Researcher: A phenylalanine on one of the target's strands stands out at this site, in contact with framework and loop residues of the starting nanobody. The target is a DUF1883 domain-containing protein from Enterobacter bugandensis.

Target sequence: MDNVVAEKLFLKENDGVRVNSNDRCAIFLLNDFELNSFISALKRGMLTPVYQSTPVEVFSPSSEIWNVVICFQGAARKIRFNMERIESLD

Starting nanobody: QVQLQESGGGLVQPGGSLRLSCSASGSTFNIYIMGWYRQALGKQRELVANINIRGKTRYIDSVKGRFTISRDNAKNMVYLQMNSLKPEDTAVYFCNAIKQLGRGFIQQASYWGQGTQVTVSS

In silico complex, binder last:
């Protein structure tokens, strides 16, 4: 397993996801069509995430089902993380 | 890449007001979710408010009704109007931009300003 995890969830426009971890990470929002191409590109070294210190937050641009893909830098011996939904509460 | 500079922090008495400003260089704001975060001494940085590219806003509960985020994309400015300030609002306030180019392979990387101190004390 690479330092990549994915979880599928519905996000309304402007909903967010917050990741806390002992490792730096990058978060991508992908539909199902994009997911396999993304994983392939990542494994082939054609995509290099910008890893950032947590908490890392991303926000949905539209209301749909997303694959939330978390890419960890891999510096920690054992990666520990949690993921929280940030609801849009106008 | 975008570079952010905050201004407008200072010392204010409880019940007072401050207006924070954030300017951007190196890119336009119109593709970024703009936000204000704060970090009080000994605490983790927390989201205070953000505003997306379509103008939709979010606030944490403790500031609703007191703080207003706004943006002026023509001037590459984002503002946080802070009214009815309380001692618990004391923190370093950071401007944040999240590059949102839609979805997919384009990462929503965060860009941060250096912060501006807000102190609410008698």
């Amino acid at each position: 397993m690479d330092n990549v995890v994915a979880e599928k969830l519905f996000l309304k426009e402007n909903d967010g996801v917050r990741v806390n971890s002992n490792d730096r990470c990058a978060i991508f929002l992908l539909n199902d069509f994009e997911l396999n191409s993304f994983i392939s590109a990542l494994k082939r070294g054609m995509l290099t995430p910008v890893y950032q210190s947590t908490p890392v937050e991303v926000f949905s641009p539209s209301s749909e089902i997303w694959n939330v893909v978390i890419c960890f830098q891999g510096a920690a011996r054992k990666i520990r993380f949690n993921m929280e939904r940030i609801e849009s509460l106008d | 890449q975008v570079q952010l500079q905050e201004s407008g922090g200072g010392l204010v008495q409880p019940g007072g007001s401050l207006r924070l400003s954030c300017s951007a260089s190196g890119s336009t704001f119109n593709i970024y979710i703009m936000g204000w975060y704060r970090q009080a001494l000994g605490k983790q940085r927390e989201l205070v408010a953000n505003i997306n590219i379509r103008g939709k806003t979010r606030y944490i509960d403790s500031v609703k009704g007191r703080f207003t985020i706004s943006r002026d994309n023509a001037k590459n400015m984002v503002y946080l109007q802070m009214n009815s300030l309380k001692p618990e609002d004391t923190a370093v306030y950071f401007c944040n931009a999240i590059k949102q180019l839609g979805r997919g392979f384009i990462q929503q990387a965060s860009y941060w300003g250096q912060g501006t101190q807000v102190t609410v004390s008698s």

Modeller: That is the target's Phe59, numbering each chain sequentially rather than by an antibody scheme. Every structure and binding effect we discuss is computed, not measured. Each trial makes substitutions in the nanobody and is compared with the parent, the best design so far.

Researcher: Ile98 in CDR3 rests against that Phe59. What does Ile98→Val do?

Modeller: It is predicted to destabilize the complex. Valine keeps no steady target contact, probably because, one carbon smaller, it falls short of the ring. The starting design remains the parent.

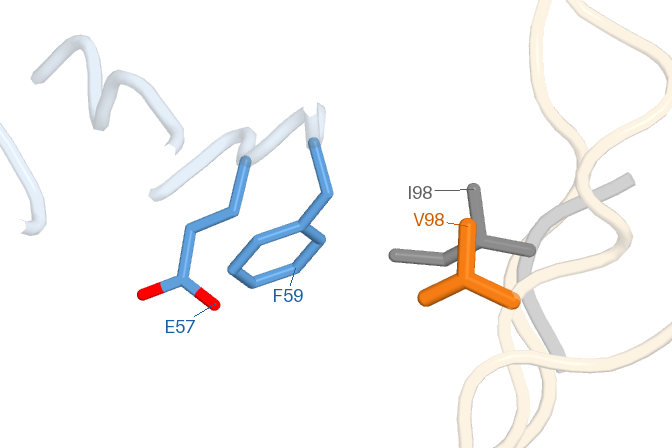
Ile98→Val near target Glu57 and Phe59, with the old side chain gray, the new one orange and target residues blue. Only one of the repeated predictions is pictured each time, with dashes for its possible hydrogen bonds; some don't hold up in repeat predictions, and the text doesn't count them.

Researcher: What about Lys56→Val in CDR2, where the lysine lies against target Asn14?

Modeller: Predicted binding is about the same, so the parent stays. Val56 hydrogen-bonds to Asn14 through its own backbone, while the nanobody's Arg58 and Phe105 pick up contacts with target Asp15 and Leu30, respectively. The lysine's charge seems dispensable.

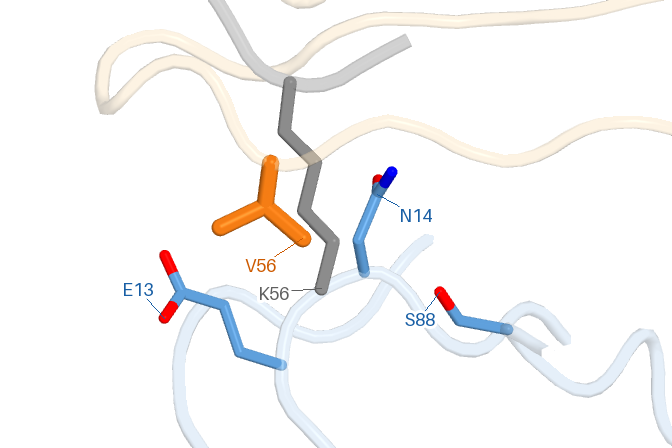
Lys56→Val with target Glu13, Asn14 and Ser88.

Researcher: The backbone of Ser110 in CDR3 hydrogen-bonds to target Gln52. How does Ser110→Ile fare?

Modeller: Predicted binding is weaker, and it is not kept. Ile110 only grazes Gln52. The bond needs no side-chain atom, but a bulky, branched residue may shift the backbone that makes it.

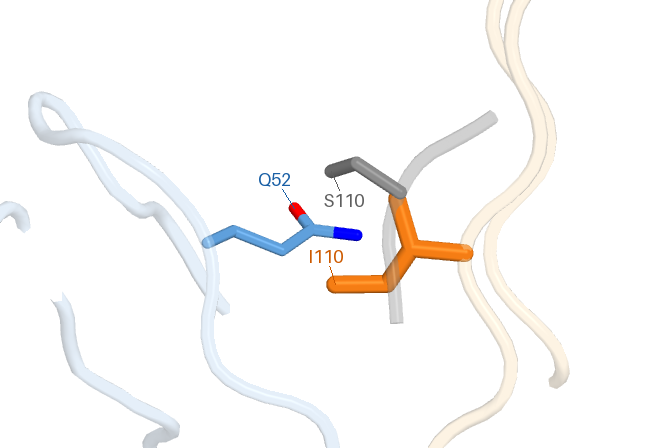
Ser110→Ile beside target Gln52.

Researcher: Take Asn50→Val + Arg58→Ile + Phe105→Leu. In CDR2, Asn50 brushes target Asn14 and Phe59, while Arg58 hydrogen-bonds to the backbone of target Asn14 and Glu87 and touches Phe59, Ile86 and Ser88. Phe105 in CDR3 meets the target's helical Ser37 and Phe38.

Modeller: The set is predicted to destabilize the complex greatly and is dropped. No reliable binding arrangement emerges. Isoleucine cannot supply arginine's hydrogen bonds, a plausible cost, but the three effects cannot be separated.

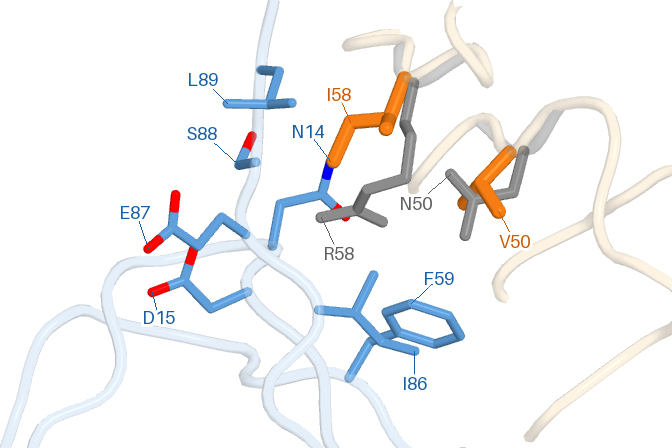
Arg58→Ile and Asn50→Val, laid onto the parent's pose, near target Asn14, Asp15, Phe59, Ile86 and Glu87.

Researcher: And Tyr32→Asn + Arg54→Asn + Lys56→Val? Tyr32 in CDR1 has no lasting target contact, Arg54 in CDR2 forms a salt bridge with target Glu13, and Lys56 touches target Asn14.

Modeller: Predicted binding is stronger, and this becomes the parent. Asn32 still makes no steady contact, Asn54 hydrogen-bonds to Glu13, and Val56 nestles against Glu13 and Asn14, bonding to the latter through its backbone. Shorter side chains may let CDR2 settle closer. Since Lys56→Val alone makes little difference, the gain presumably needs at least one of the other substitutions.

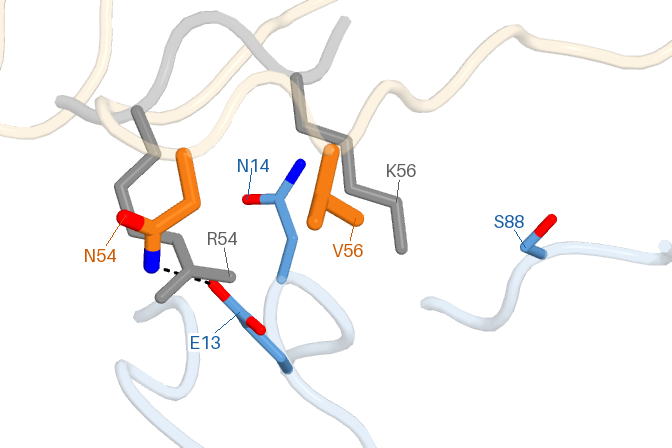
Lys56→Val and Arg54→Asn with target Glu13, Asn14 and Ser88.

Researcher: What comes of Ile33→Arg + Gly102→Ala + Phe105→Tyr? Ile33 in CDR1 leans on target Phe59, Gly102 in CDR3 has no steady partner, and Phe105 contacts target Leu30, Ser37 and Phe38.

Modeller: Far weaker predicted binding rules it out. The nanobody has no dependable placement. A charge beside Phe59 or a hydroxyl among nonpolar side chains could be costly, as could a stiffer loop, but none is tested alone.

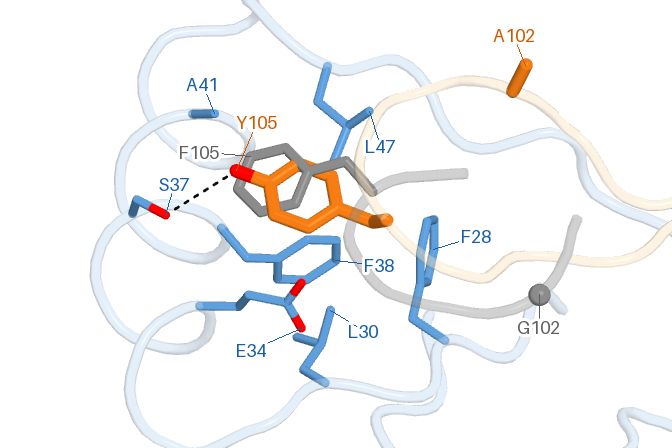
Phe105→Tyr and Gly102→Ala near target Phe28, Leu30, Ser37 and Phe38.

Researcher: Gln107 in CDR3 lies against target Phe28 and Val50 and hydrogen-bonds to the Val50 backbone. What happens with Gln107→Leu?

Modeller: It is predicted to destabilize the complex severely, so the glutamine stays. Leu107 keeps Phe28 but loses Val50, and the nanobody's Ile106 now meets target Pro61 and Trp66. The amide probably holds the loop in position, which leucine cannot do.

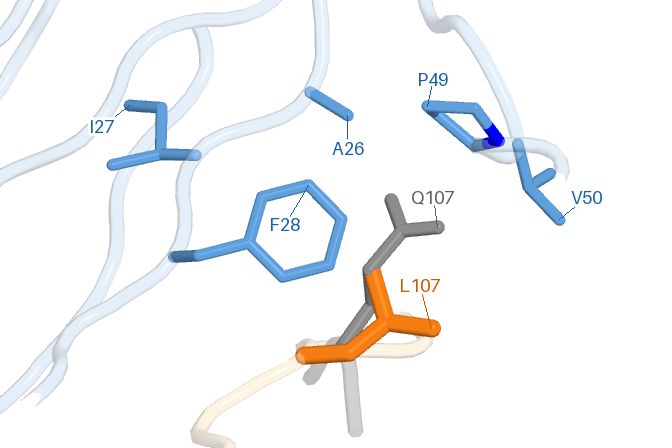
Gln107→Leu among target Ala26, Ile27, Phe28, Pro49 and Val50.

Researcher: In this parent, Asn50 hydrogen-bonds to target Asn14. What about Asn50→Asp?

Modeller: Predicted binding is much weaker, and the parent is retained. The model cannot place the variant with confidence. Aspartate has nearly the same shape, so the likely problem is trading a hydrogen-bond donor for a negative charge facing a loop flanked by target Glu13 and Asp15.

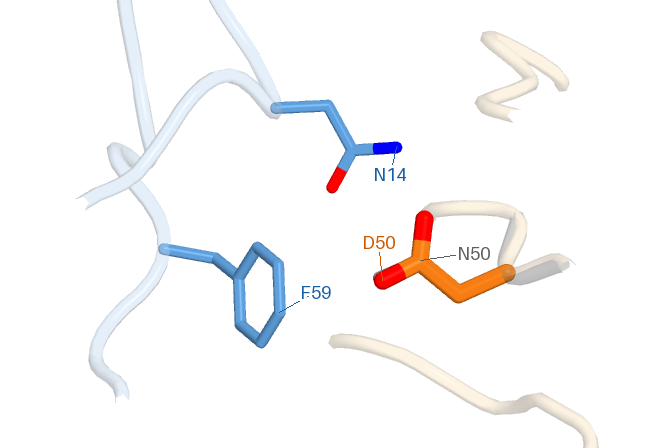
Asn50→Asp, laid onto the parent's pose, with target Asn14 and Phe59.

Researcher: Consider Asn52→Tyr + Ile98→Thr + Gln108→Leu. Asn52 in CDR2 hydrogen-bonds to target Glu13, and Ile98 touches Phe59. Gln108 in CDR3 contacts target Val58 and hydrogen-bonds to the Phe59 backbone.

Modeller: Together they are predicted to destabilize the complex sharply and are set aside. No convincing pose results. Two amides disappear and position 98 shrinks again, so there are several possible causes.

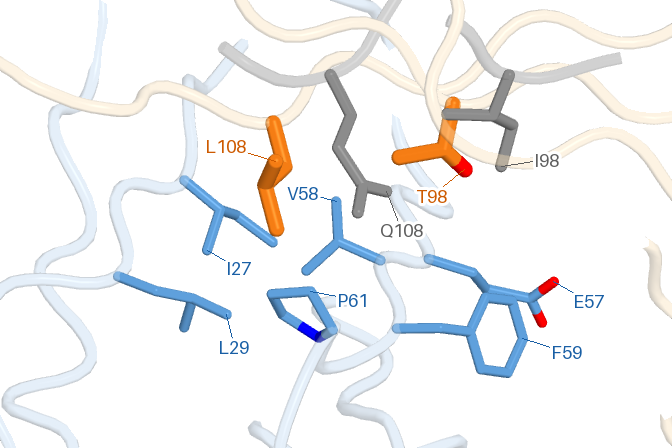
Gln108→Leu and Ile98→Thr near target Ile27, Val58, Phe59 and Pro61.

Researcher: How about Gln107→Trp, at the glutamine that touches target Phe28 and bonds to the Val50 backbone?

Modeller: Predicted binding is far weaker, and Gln107 remains. Tryptophan reaches target Phe28 and Leu47 but, like leucine, loses Val50. Extra nonpolar surface apparently cannot replace a well-placed hydrogen bond.

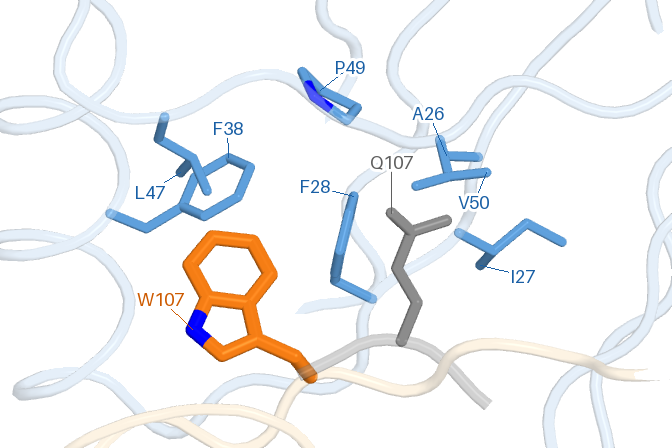
Gln107→Trp with target Phe28, Phe38, Leu47 and Val50.

Researcher: What does Phe105→Gly do, given that the ring sits against target Leu30, Ser37 and Phe38?

Modeller: A large destabilization is predicted, so it goes no further. Gly105 makes a backbone hydrogen bond to target Glu34. The nanobody's Ile106 gains a backbone bond with target Leu29 and contact with Pro61, while its Gln107 stops packing against target Val50. The ring likely both fills a nonpolar hollow and positions CDR3.

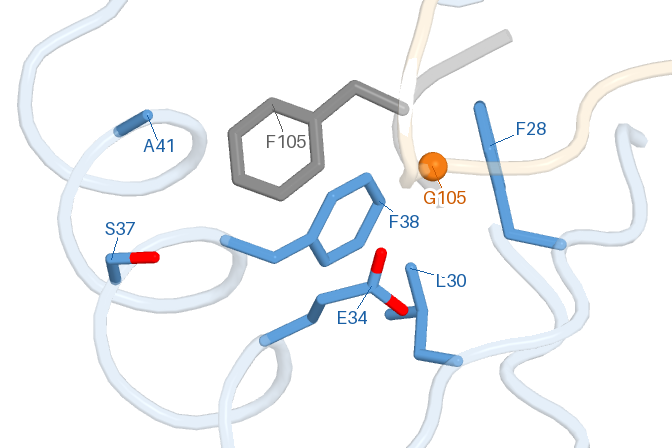
Phe105→Gly with target Phe28, Leu30, Glu34, Ser37 and Phe38.

Researcher: Next door, Gly104 shares a backbone hydrogen bond with target Leu29. What of Gly104→Ser?

Modeller: Predicted binding is essentially unchanged, and the parent stays. Ser104 loses that bond and only skims target Glu34, suggesting the bond contributes little.

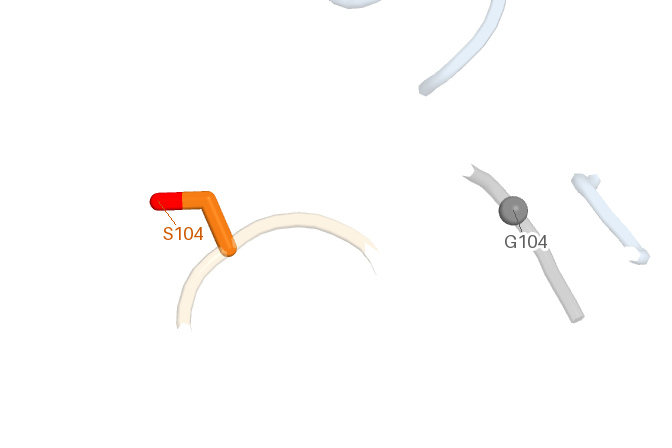
Gly104→Ser, with the parent laid onto the new pose and no target residue close enough to draw.

Researcher: Now Asn52→Lys + Arg58→Thr + Gln107→Ile. Asn52 bonds to target Glu13. Arg58 forms a salt bridge with target Asp15 and touches Ile86 and Glu87, bonding to both backbones. Gln107 holds target Phe28 and Val50.

Modeller: This is predicted to destabilize the complex heavily and is discarded. No trustworthy pose is found. Losing Gln107 could suffice, judging by its single substitutions, so we learn little about the other two positions.

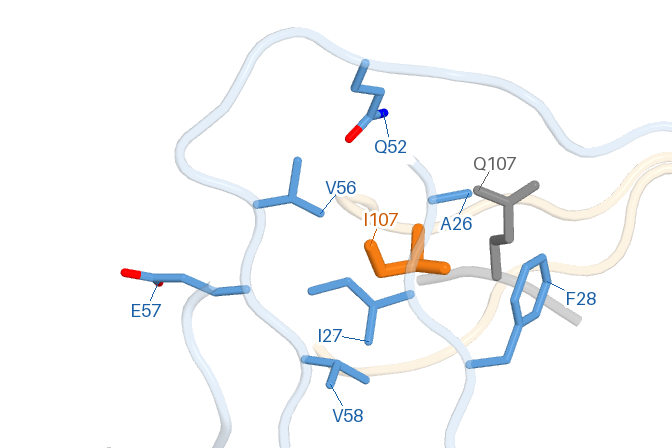
Gln107→Ile near target Ala26, Ile27, Phe28 and Gln52.

Researcher: What about Ile33→Val, at the CDR1 residue leaning on target Phe59?

Modeller: It is predicted to stabilize the complex and joins the parent. Val33 makes only glancing contact with target Asn14 and Phe59, while the nanobody's Phe105 gains target Leu47. Less bulk may let the nanobody seat better, though the local contacts do not explain the gain.

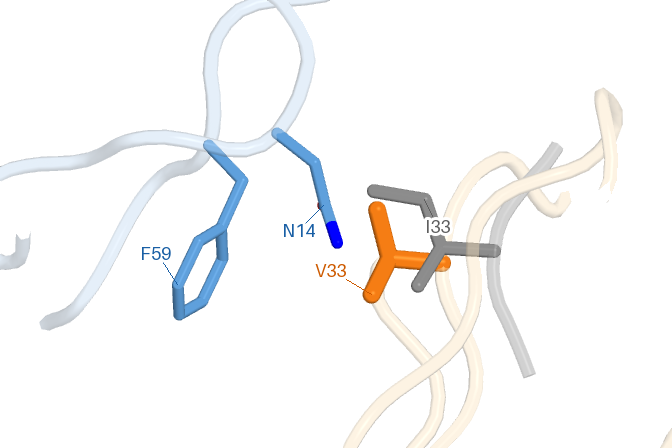
Ile33→Val with target Asn14 and Phe59.

Researcher: And Val33→Thr + Asn50→Val + Phe105→Tyr? Val33 brushes target Asn14 and Phe59, and Asn50 bonds to Asn14. Phe105 is now surrounded by target Phe28, Leu30, Glu34, Ser37, Phe38 and Leu47.

Modeller: Predicted binding is much weaker, leaving the parent in place. The variant has no well-defined pose. Valine cannot make Asn50's side-chain bond, and tyrosine may bury a hydroxyl, but the blame cannot be assigned.

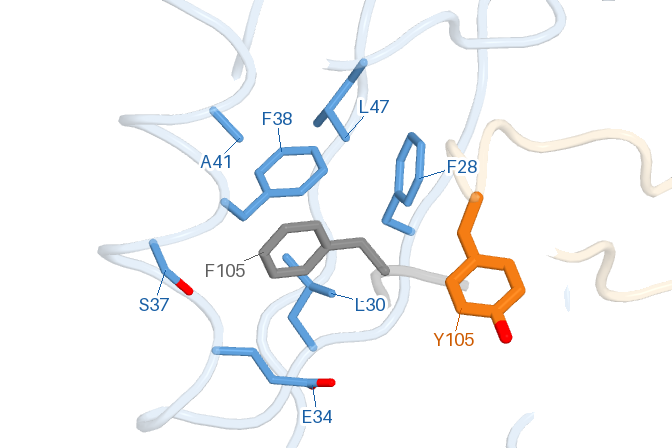
Phe105→Tyr, laid onto the parent's pose, among target Phe28, Leu30, Phe38 and Leu47.

Researcher: Ala109 in CDR3 just grazes target Gln52. How does Ala109→Gly fare?

Modeller: Weaker binding is predicted, so the alanine stays. Glycine grazes Gln52 too, but the nanobody's neighboring Ser110 loses its backbone bond to that residue. Added flexibility probably loosens this stretch.

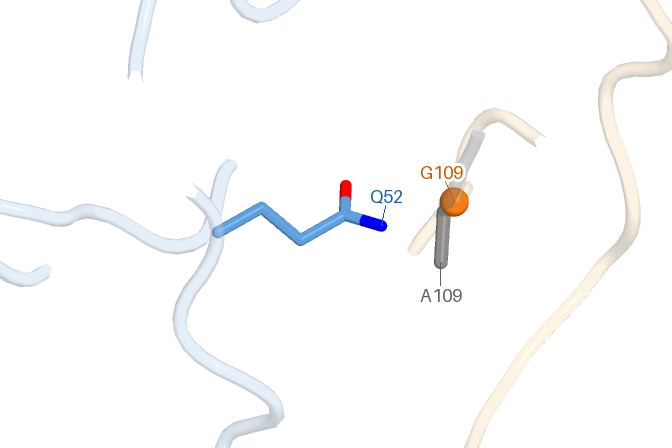
Ala109→Gly beside target Gln52.

Researcher: What about Ser110→Asp, at the serine whose backbone bonds to target Gln52?

Modeller: It is predicted to destabilize the complex greatly and is not adopted. No credible pose remains. As with isoleucine, a larger side chain may disturb the backbone, and repulsion from nearby target Glu57 could add to the cost.

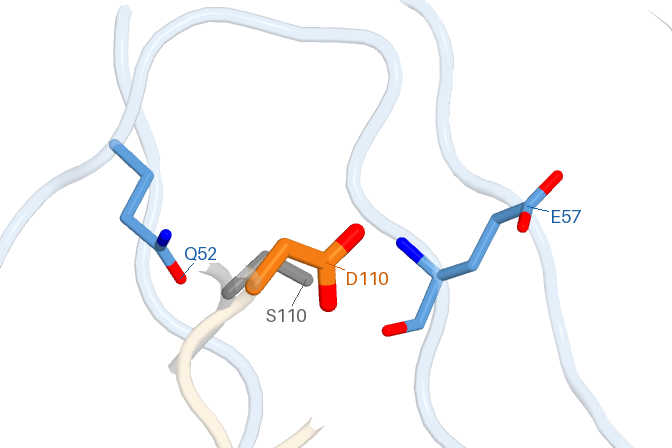
Ser110→Asp with target Gln52 and Glu57.

Researcher: Which design is best overall?

Modeller: The one carrying Tyr32→Asn + Ile33→Val + Arg54→Asn + Lys56→Val. Its predicted binding is far stronger than the starting design's, though confidence in the modelled interface is only moderate.

Final nanobody: QVQLQESGGGLVQPGGSLRLSCSASGSTFNINVMGWYRQALGKQRELVANININGVTRYIDSVKGRFTISRDNAKNMVYLQMNSLKPEDTAVYFCNAIKQLGRGFIQQASYWGQGTQVTVSS

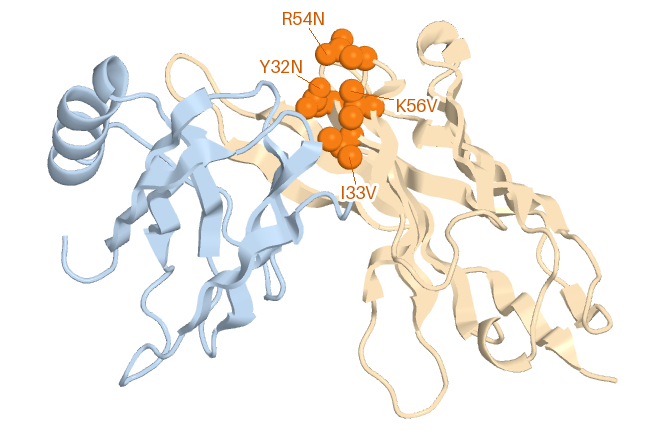
The whole final complex, with the target pale blue, the nanobody pale orange and side chains that differ from the start as orange spheres.

Researcher: So what does this target want from a binder?

Modeller: In CDR3, the predictions favor an aromatic ring at 105 for the hollow around target Phe28, Leu30, Phe38 and Leu47, and glutamine at 107 to bond with the target's Val50 backbone. Ala109 and a small, neutral Ser110 appear to preserve the bond to target Gln52. Around target Phe59, they favor isoleucine at 98 but the smaller valine at 33.

In CDR2, they favor a neutral amide at 50 facing target Asn14. The best design also presents Asn52, Asn54 and Val56 to target Glu13, and Arg58 to target Asp15 and the nearby backbone. Its Gln108 and framework Tyr37 and Leu47 engage the target's Glu57–Phe59 strand. Of these supporting positions only 56 is tested alone, and it accepts lysine or valine.

The predictions argue against negative charge at 50 or 110, bulk at 110, shortening Ile98, glycine at 105 or 109, and trading the amide of Gln107 for nonpolar surface.